Mutating an antibody Fv against a BsuPI domain protein

The target is the intracellular proteinase inhibitor BsuPI domain-containing protein from Paenibacillus.

Target sequence: MPKYTHANSANEGTFTPFLITDKEVVLTSVIAMHVSPGNRIILQMEVGWEKPMNWDMGEIEIVLRKDAPDGPVVYWTLESCFVSAHTIVEQVEIGENPVHVYYLSVLSSEHRAIIVGPYLLKCTVME

Starting Fv, numbered sequentially along each chain: VH: QVQLVQSGSELKKPGASVKVSCKASGYTFTSHDMNWVRQAPGQGLEWMGWIDTETGEPTYAQGFTGRFVFSLDTSVSTAYLQISSLKAEDTAVYYCARAREGPAKELGKFIGLDVWGQGTTVTVSS VL: DIQMTQSPSTLSASVGDRVTITCRASQSIDSWLAWYQQKPGKAPKLLIYKASYLKSGVPSRFSGSGSGTEFTLTISSLQPDDFATYYCQQLYSSILTFGQGTKLEIK

Predicted complex (target, then binder):
């Protein structure tokens, strides 16, 4: 049974699309509260993005960090697209402390991704 | 333009030492670990190890833990491979190659060697 | 250490052919595999990383597939520029092992 949920998101059209670089950028964060040791924390991540016009294929790295914007990496994936994508990925963490913060960040080492939205980070604490 | 330029070919006698340089340009040197790869004449690629360009800590493949030393000079964005007590079997082309780094490294994973030096031929003969 | 075995060791083919090179790992490496191209007298060049992601600037006739222990590099329509030696490399462990190579020759 879910004990707690928190989500942050940005919809398409609510921000100016931007090119990401080899420097990691935090999109958003969530707070997992009411955590007992051993609880499962389900982290759902969504990133709407597209390839820049001057590339044949887009490429993005999606990162989940724990407790600080530069904290330990707890999830990483590499994704590609020919035109655009709405990437949806999930990580399960095991609770240790009453509160944990998670940060969703992105980068593209060859500047092959434009963030267009929507993007979302959602945590769900399970008994 | 991201580039790795290595020092020139070396002709050495057995028992001598050699130091191969690999100068990086076009990127932040300490953002990417440096790998060394050996290729003996007519043979395939052999990974020798890598050096953490931020900390200076090397990791050597088995068989390369003795006479082979990786080092850095971050002030000139240069990695070095030193081979002591040269043997005829050390005759090879030696490449430096940059690891594609990023957050995956924190999970203990490498993506690939995305930029290579042109290679340095070391010939050891009596 | 994880052993990487490529097959075939040598492959003869003609321009326009579809060619496939296989790489097999001694244990699962998930998708932590790269493919390199090397021409005589030149440094290797990264083609594919993470088993199937094409590096920028690499022609779309190159593709990679596989996970676990078996991987393939495919060239859909061979061009004169593609005659070279190809290497796989596992990057699953902290010891980054290369395959022995596959030489692709003109027939």
């Amino acid at each position: 049974m879910p004990k707690y949920t928190h989500a942050n998101s940005a919809n398409e059209g609510t921000f100016t699309p931007f090119l990401i670089t080899d420097k990691e950028v935090v999109l958003t964060s969530v707070i997992a509260m009411h955590v007992s040791p051993g609880n499962r924390i389900i982290l759902q991540m969504e990133v709407g993005w597209e390839k820049p016009m001057n590339w044949d294929m887009g490429e993005i790295e999606i990162v989940l960090r724990k407790d600080a914007p530069d904290g330990p990496v707890v999830y990483w994936t590499l994704e590609s697209c020919f035109v655009s994508a709405h990437t949806i990925v999930e990580q399960v963490e095991i609770g240790e402390n009453p509160v944990h913060v998670y940060y969703l960040s992105v980068l593209s080492s060859e500047h092959r991704a434009i963030i267009v939205g929507p993007y979302l980070l959602k945590c769900t604490v399970m008994e | 333009q991201v580039q790795l330029v290595q020092s020139g070919s070396e002709l050495k006698k057995p028992g001598a030492s050699v130091k191969v340089s690999c100068k990086a340009s076009g990127y932040t040197f300490t953002s990417h670990d440096m790998n060394w790869v050996r290729q003996a004449p007519g043979q395939g690629l052999e990974w020798m190890g890598w050096i953490d360009t931020e900390t200076g800590e090397p990791t050597y493949a088995q068989g390369f833990t003795g006479r082979f030393v990786f080092s850095l000079d971050t002030s000139v964005s240069t990695a070095y491979l030193q081979i002591s007590s040269l043997k005829a079997e050390d005759t090879a082309v030696y490449y430096c190659a940059r690891a594609r780094e990023g957050p995956a490294k924190e999970l203990g994973k490498f993506i690939g060697l995305d930029v290579w030096g042109q290679g340095t031929t070391v010939t050891v003969s009596s | 250490d994880i052993q990487m075995t490529q097959s075939p060791s040598t492959l003869s083919a003609s321009v326009g052919d579809r060619v496939t090179i296989t790489c097999r790992a001694s244990q699962s490496i998930d998708s932590w595999l790269a493919w390199y191209q090397q021409k005589p007298g030149k440094a290797p060049k990264l083609l594919i990383y993470k088993a199937s992601y094409l590096k920028s600037g690499v022609p779309s006739r190159f593709s990679g597939s596989g996970s676990g222990t078996e991987f393939t590099l495919t060239i859909s329509s061979l061009q004169p520029d593609d005659f070279a030696t190809y290497y796989c490399q596992q990057l699953y462990s902290s010891i980054l092992t290369f395959g022995q190579g596959t030489k692709l020759e003109i027939k």

Every structure and binding outcome here comes from prediction, and none has been measured.

1. Two heavy-chain mutations, R to H at position 100 and P to F at position 103, make predicted binding far weaker. In the starting design, our first template, these CDR-H3 residues have distinct jobs: R100 forms salt bridges with target E59 and E61 and a hydrogen bond with S109, while P103 rests against target V63, W76 and L107. The variant cannot be placed reliably. Lost charge, added bulk or both could be responsible.

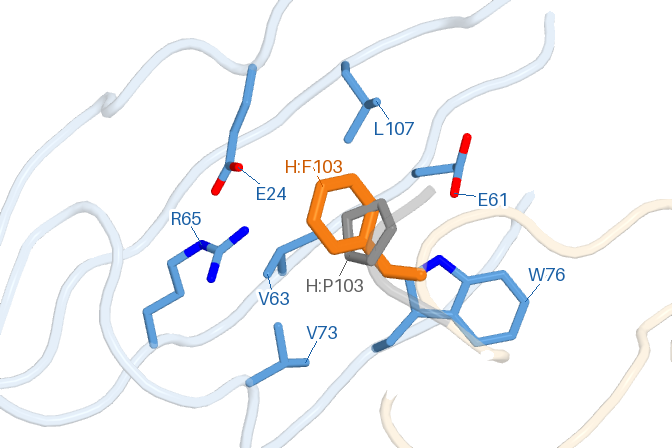
Heavy-chain P to F at position 103 near target V63, W76 and L107, with the old side chain gray, the new one orange and target residues blue. Each close-up shows one of several predicted models, with close polar atoms joined by dashes; only those that persist from model to model count as bonds in the text.

2. With light-chain W to Y at position 32, predicted affinity rises. This CDR-L1 residue lies against target W76 both before and after, so the contacts alone do not explain the gain. The smaller aromatic ring may fit more comfortably beside the target's indole. This variant becomes the template.

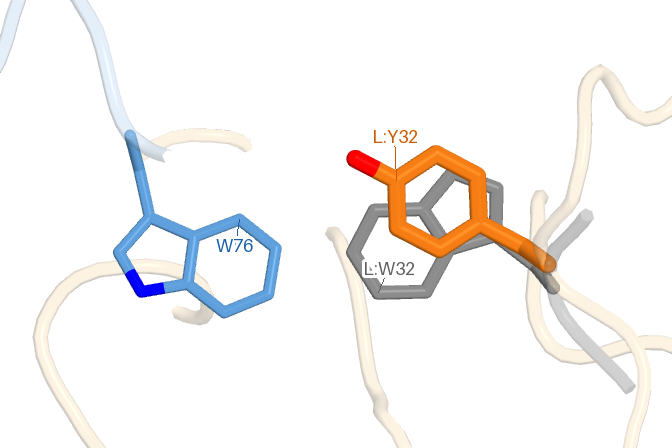
Light-chain W to Y at position 32, beside target W76.

3. This round makes heavy-chain L to I at position 107, and predicted affinity falls sharply. The template's CDR-H3 leucine touches target V73, Y75 and W76, whereas the variant has no dependable pose. Isoleucine is just as large but branches nearer the backbone, which suggests that shape matters here. The leucine stays.

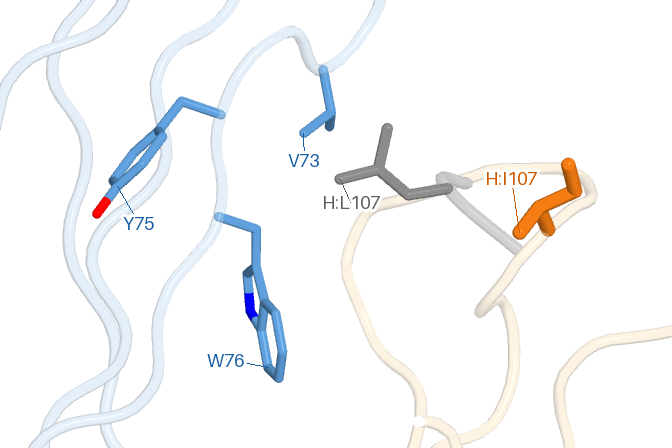
Heavy-chain L to I at position 107, with target V73, Y75 and W76.

4. Heavy-chain R to E at position 100, with light-chain Y to H at position 49 and Y to F at position 53, gives weaker predicted binding. Heavy-chain E100 loses arginine's contacts, plausibly repelled by target E59 and E61. In the light-chain framework, H49 keeps target L78 but lets go of E59. In CDR-L2, F53 still covers target L78, E79 and S80 but lacks the hydroxyl that bonded to the L78 backbone. Light-chain Y32 also leaves target W76. No single mutation can be blamed, and none is kept.

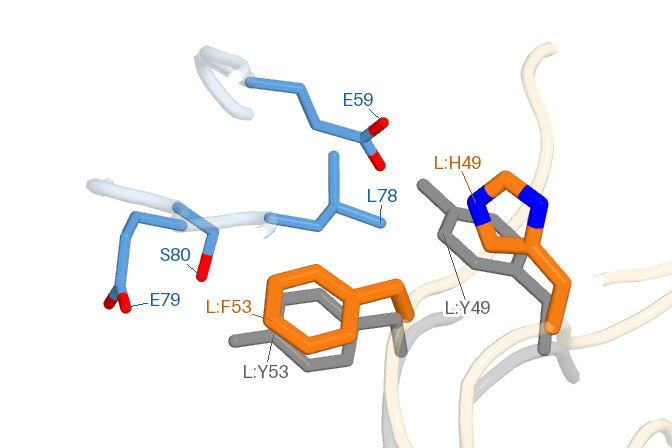
Light-chain Y to H at position 49 and Y to F at position 53, with target E59, L78, E79 and S80.

5. After heavy-chain R to G at position 100, predicted binding is much weaker. Glycine removes the side chain that paired with target E59 and E61, and no convincing complex emerges. A positive charge facing these acids appears important, although glycine may also loosen the loop. The template is unchanged.

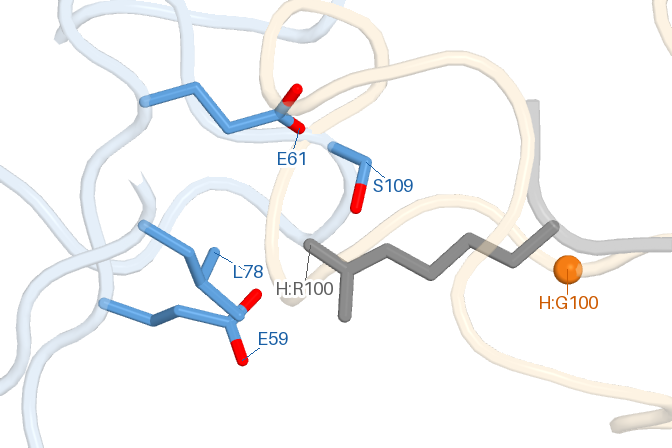
Heavy-chain R to G at position 100, laid onto the template's pose near target E59, E61 and S109.

6. Heavy-chain E to Y at position 106 and L to W at position 107 go in together, and predicted affinity falls steeply. In the template, heavy-chain E106 forms a salt bridge with target R65 and a hydrogen bond to the V73 backbone, while its neighbouring leucine meets target V73, Y75 and W76. The variant's placement is uncertain, perhaps because the charge pair is gone or the large rings crowd the site. Both mutations are dropped.

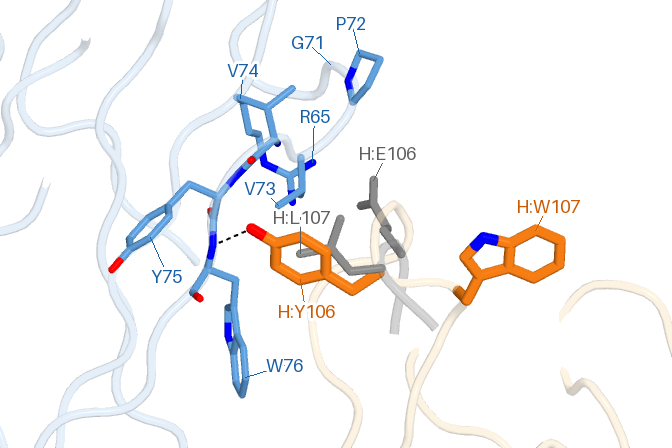
Heavy-chain E to Y at position 106 and L to W at position 107, with target R65, V73, Y75 and W76.

7. Pairing heavy-chain A to Q at position 104 with light-chain S to R at position 56 leaves predicted binding far weaker. The alanine touched target W76, but glutamine finds no lasting partner. The serine lay against target W55; arginine instead pairs with target E59 and E110, close to the like-charged R112. The pose shifts, separating heavy-chain E106 from target R65 and light-chain Y32 from target W76. The new salt bridges apparently cannot offset this disruption, and the template stands.

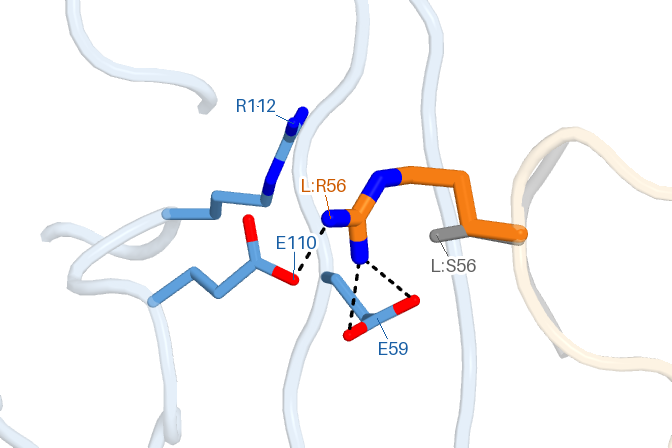
Light-chain S to R at position 56 near target E59, E110 and R112, with the old binder laid onto the new pose.

8. The mutation is heavy-chain P to I at position 103, and predicted affinity falls. Isoleucine retains target V63 and L107 and also reaches V73 and W76. However, despite other new contacts, hydrogen bonds disappear between heavy-chain R100 and target S109, and between heavy-chain E106 and the target V73 backbone. The extra packing may come at the expense of loop geometry. This variant is set aside.

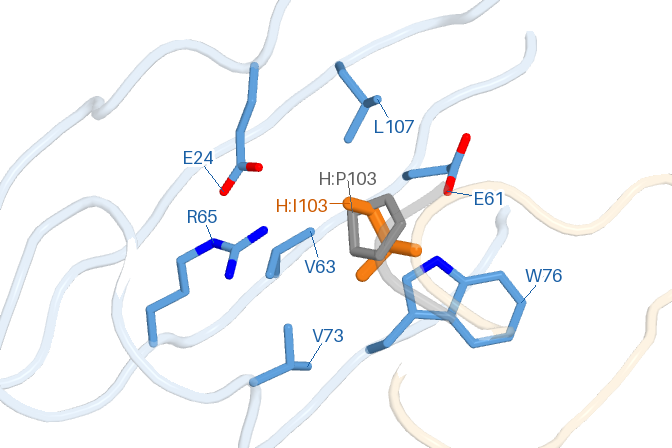
Heavy-chain P to I at position 103, among target V63, V73, W76 and L107.

9. Heavy-chain A to S at position 104 joins light-chain Y to N at position 32 and Y to L at position 53, and predicted binding is weaker. Heavy-chain residue 104 moves from target W76 to V73, and light-chain N32 no longer holds W76. Light-chain L53 touches only target L78, without the backbone hydrogen bond. The salt bridge to target R65 also breaks. These losses cannot be apportioned among the mutations, and all are discarded.

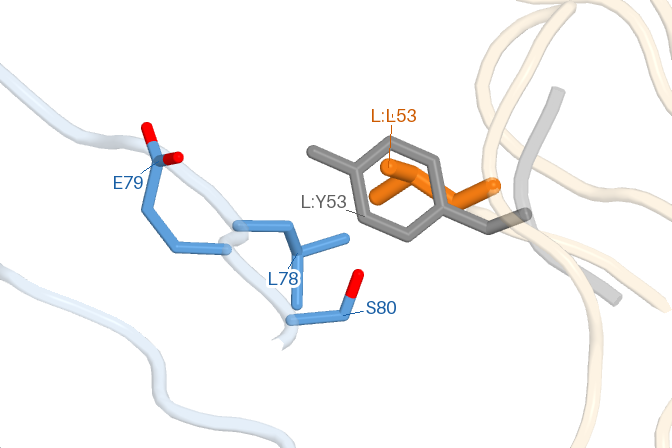
Light-chain Y to L at position 53, with target L78, E79 and S80.

10. With heavy-chain K to G at position 109, predicted affinity falls a long way. This CDR-H3 lysine has no persistent target contact, so contacts do not explain why the variant lacks a reliable pose. Glycine's flexibility may undermine the loop's shape. The template keeps its lysine.

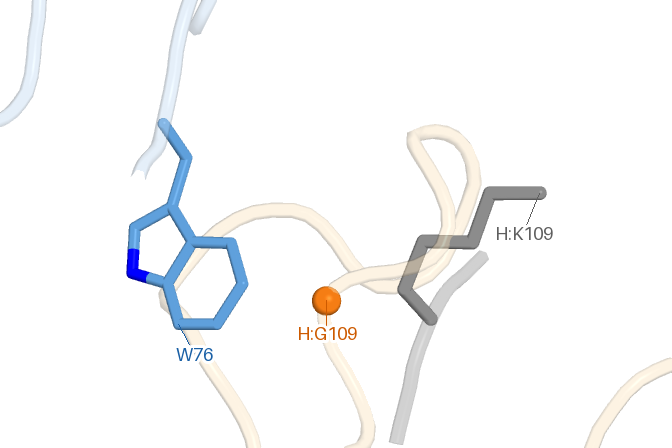
Heavy-chain K to G at position 109, shown with target W76.

11. Three heavy-chain mutations, G to T at position 102, P to I at position 103 and G to A at position 112, make predicted binding far stronger. Unlike the glycine it replaces, T102 engages target E61 and W76. I103 packs as in round 8 and now also hydrogen-bonds through its backbone to target E61. A112, like its predecessor, stays clear of the target. Heavy-chain R100 gives up target E61, and heavy-chain E106 its bond to target V73. Since isoleucine alone lowered predicted affinity, one or both glycine replacements seem necessary, perhaps adding packing or stiffening CDR-H3. All three enter the template.

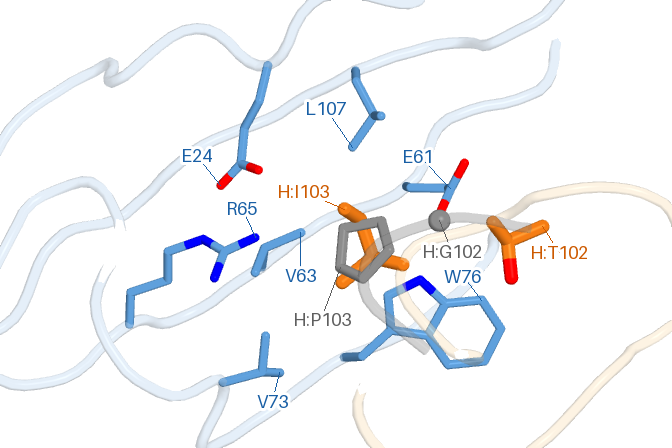
Heavy-chain G to T at position 102 and P to I at position 103, with target E61, V63, V73, W76 and L107.

12. This round makes heavy-chain I to M at position 111, and predicted binding is weaker. The CDR-H3 isoleucine only grazes target W76 and L78, while methionine settles against W76. That fuller contact does not explain the loss, though ordering a flexible side chain may carry a cost. Isoleucine is retained.

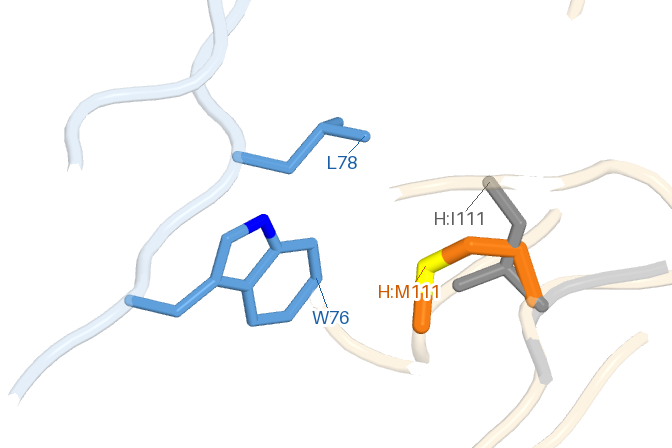
Heavy-chain I to M at position 111, near target W76 and L78.

13. When heavy-chain I to L at position 103 and L to I at position 107 accompany light-chain Y to A at position 32, predicted affinity falls sharply. The replaced residues together covered target V63, V73, W76 and L107, and the variant has no trustworthy pose. The mutation at 107 was already damaging in round 3, but the others may contribute. The template remains as it is.

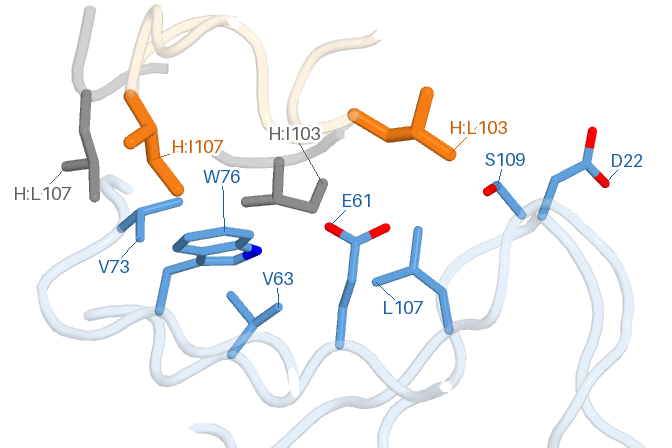
Heavy-chain I to L at position 103 and L to I at position 107, laid onto the template's pose near target V63, V73, W76 and L107.

14. On its own, light-chain Y to A at position 32 makes predicted binding much weaker. Alanine loses the contact with target W76, and light-chain K50 leaves W76 too. New hydrogen bonds from light-chain K50 to target T77 and L78, and from light-chain Y49 to target R112, do not compensate. An aromatic ring at this position looks valuable, and tyrosine stays.

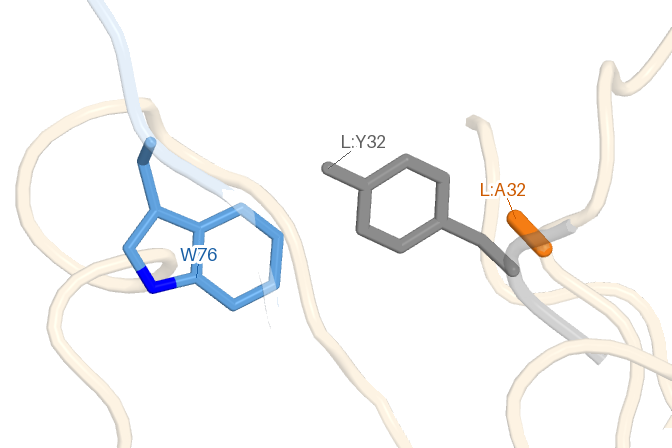
Light-chain Y to A at position 32, beside target W76.

15. Combining heavy-chain I to E at position 111 with light-chain Y to F at position 53 lowers predicted affinity. The glutamate presses against target W76, possibly an unfavorable setting for a charge. Phenylalanine again preserves the packing but forfeits the hydrogen bond to the target L78 backbone. Contacts with target S109 and W55 also vanish. Either mutation could be responsible, and neither is carried forward.

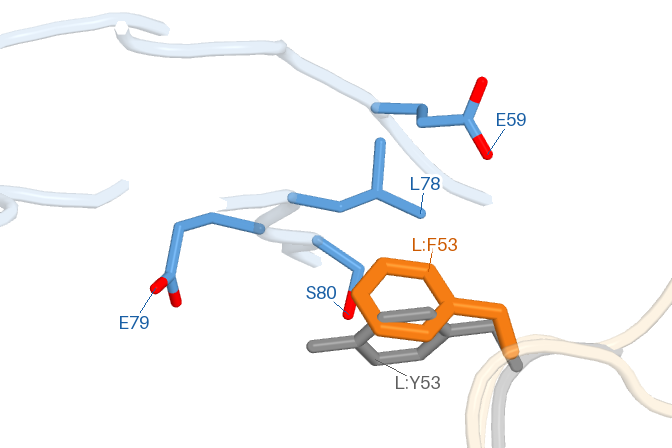
Light-chain Y to F at position 53, with target E59, L78, E79 and S80.

16. Heavy-chain R to K at position 100 comes with light-chain Y to N at position 53, and predicted affinity rises. Lysine preserves the salt bridge with target E59 but not the bond to S109. Asparagine still touches target L78 and S80, trading the L78 backbone bond for hydrogen bonds to the backbone and side chain of S80. Light-chain Y49 gains a bond to target R112. These polar contacts may account for the gain, though neither mutation is tested alone. Both are kept.

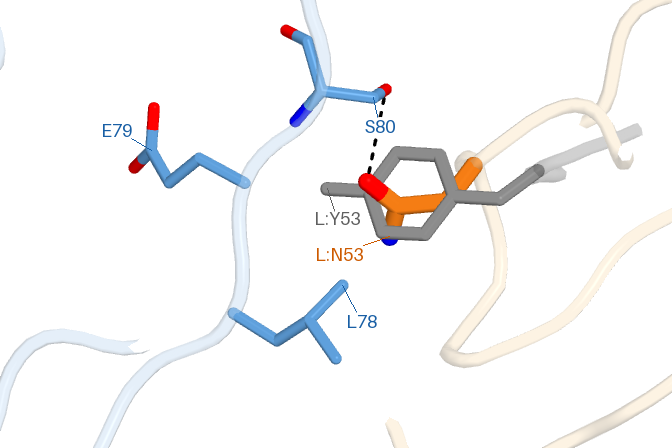
Light-chain Y to N at position 53, with target L78, E79 and S80.

The round 16 design is the best overall, with a confidently modelled interface and far stronger predicted binding than the start. It carries heavy-chain K100, T102, I103 and A112, and light-chain Y32 and N53.

Final sequence: VH: QVQLVQSGSELKKPGASVKVSCKASGYTFTSHDMNWVRQAPGQGLEWMGWIDTETGEPTYAQGFTGRFVFSLDTSVSTAYLQISSLKAEDTAVYYCARAKETIAKELGKFIALDVWGQGTTVTVSS VL: DIQMTQSPSTLSASVGDRVTITCRASQSIDSYLAWYQQKPGKAPKLLIYKASNLKSGVPSRFSGSGSGTEFTLTISSLQPDDFATYYCQQLYSSILTFGQGTKLEIK

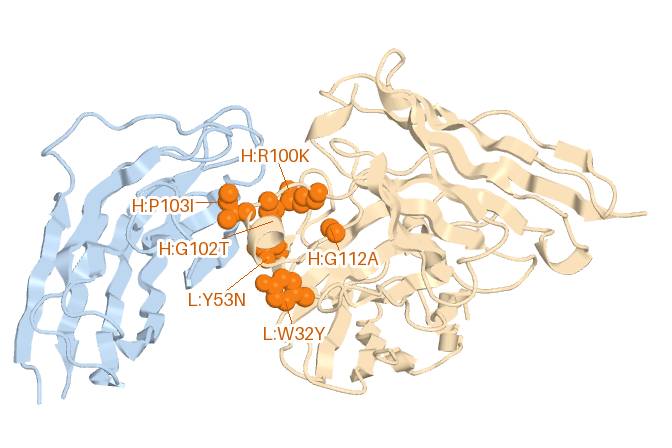
The whole final complex, with the target pale blue, the binder pale orange and side chains that differ from the start as orange spheres.

The predictions favor a binder that surrounds target W76 and covers the neighbouring V63, V73 and L107. Heavy-chain T102, I103, A104, L107 and I111 supply this packing, with I103 favored only in company with T102 and A112. Light-chain position 32 completes it with an aromatic ring, preferably tyrosine.

Around that hydrophobic core, the predictions favor matched polar groups: a positive side chain at heavy-chain 100 for target E59, and a glutamate at heavy-chain 106 for target R65. They also favor light-chain Y49 beside target E59, and a hydrogen-bonding side chain at light-chain 53 for the target strand from L78 to S80. The preferences at 106, 49 and 53 rest on combined mutations only.

They argue against removing the positive charge at heavy-chain 100 or the ring at light-chain 32, and against heavy-chain isoleucine at 107, glycine at 109 or methionine at 111. Added contacts deserve caution when they displace existing ones, and even a CDR-H3 residue that does not hold the target can matter greatly to predicted affinity.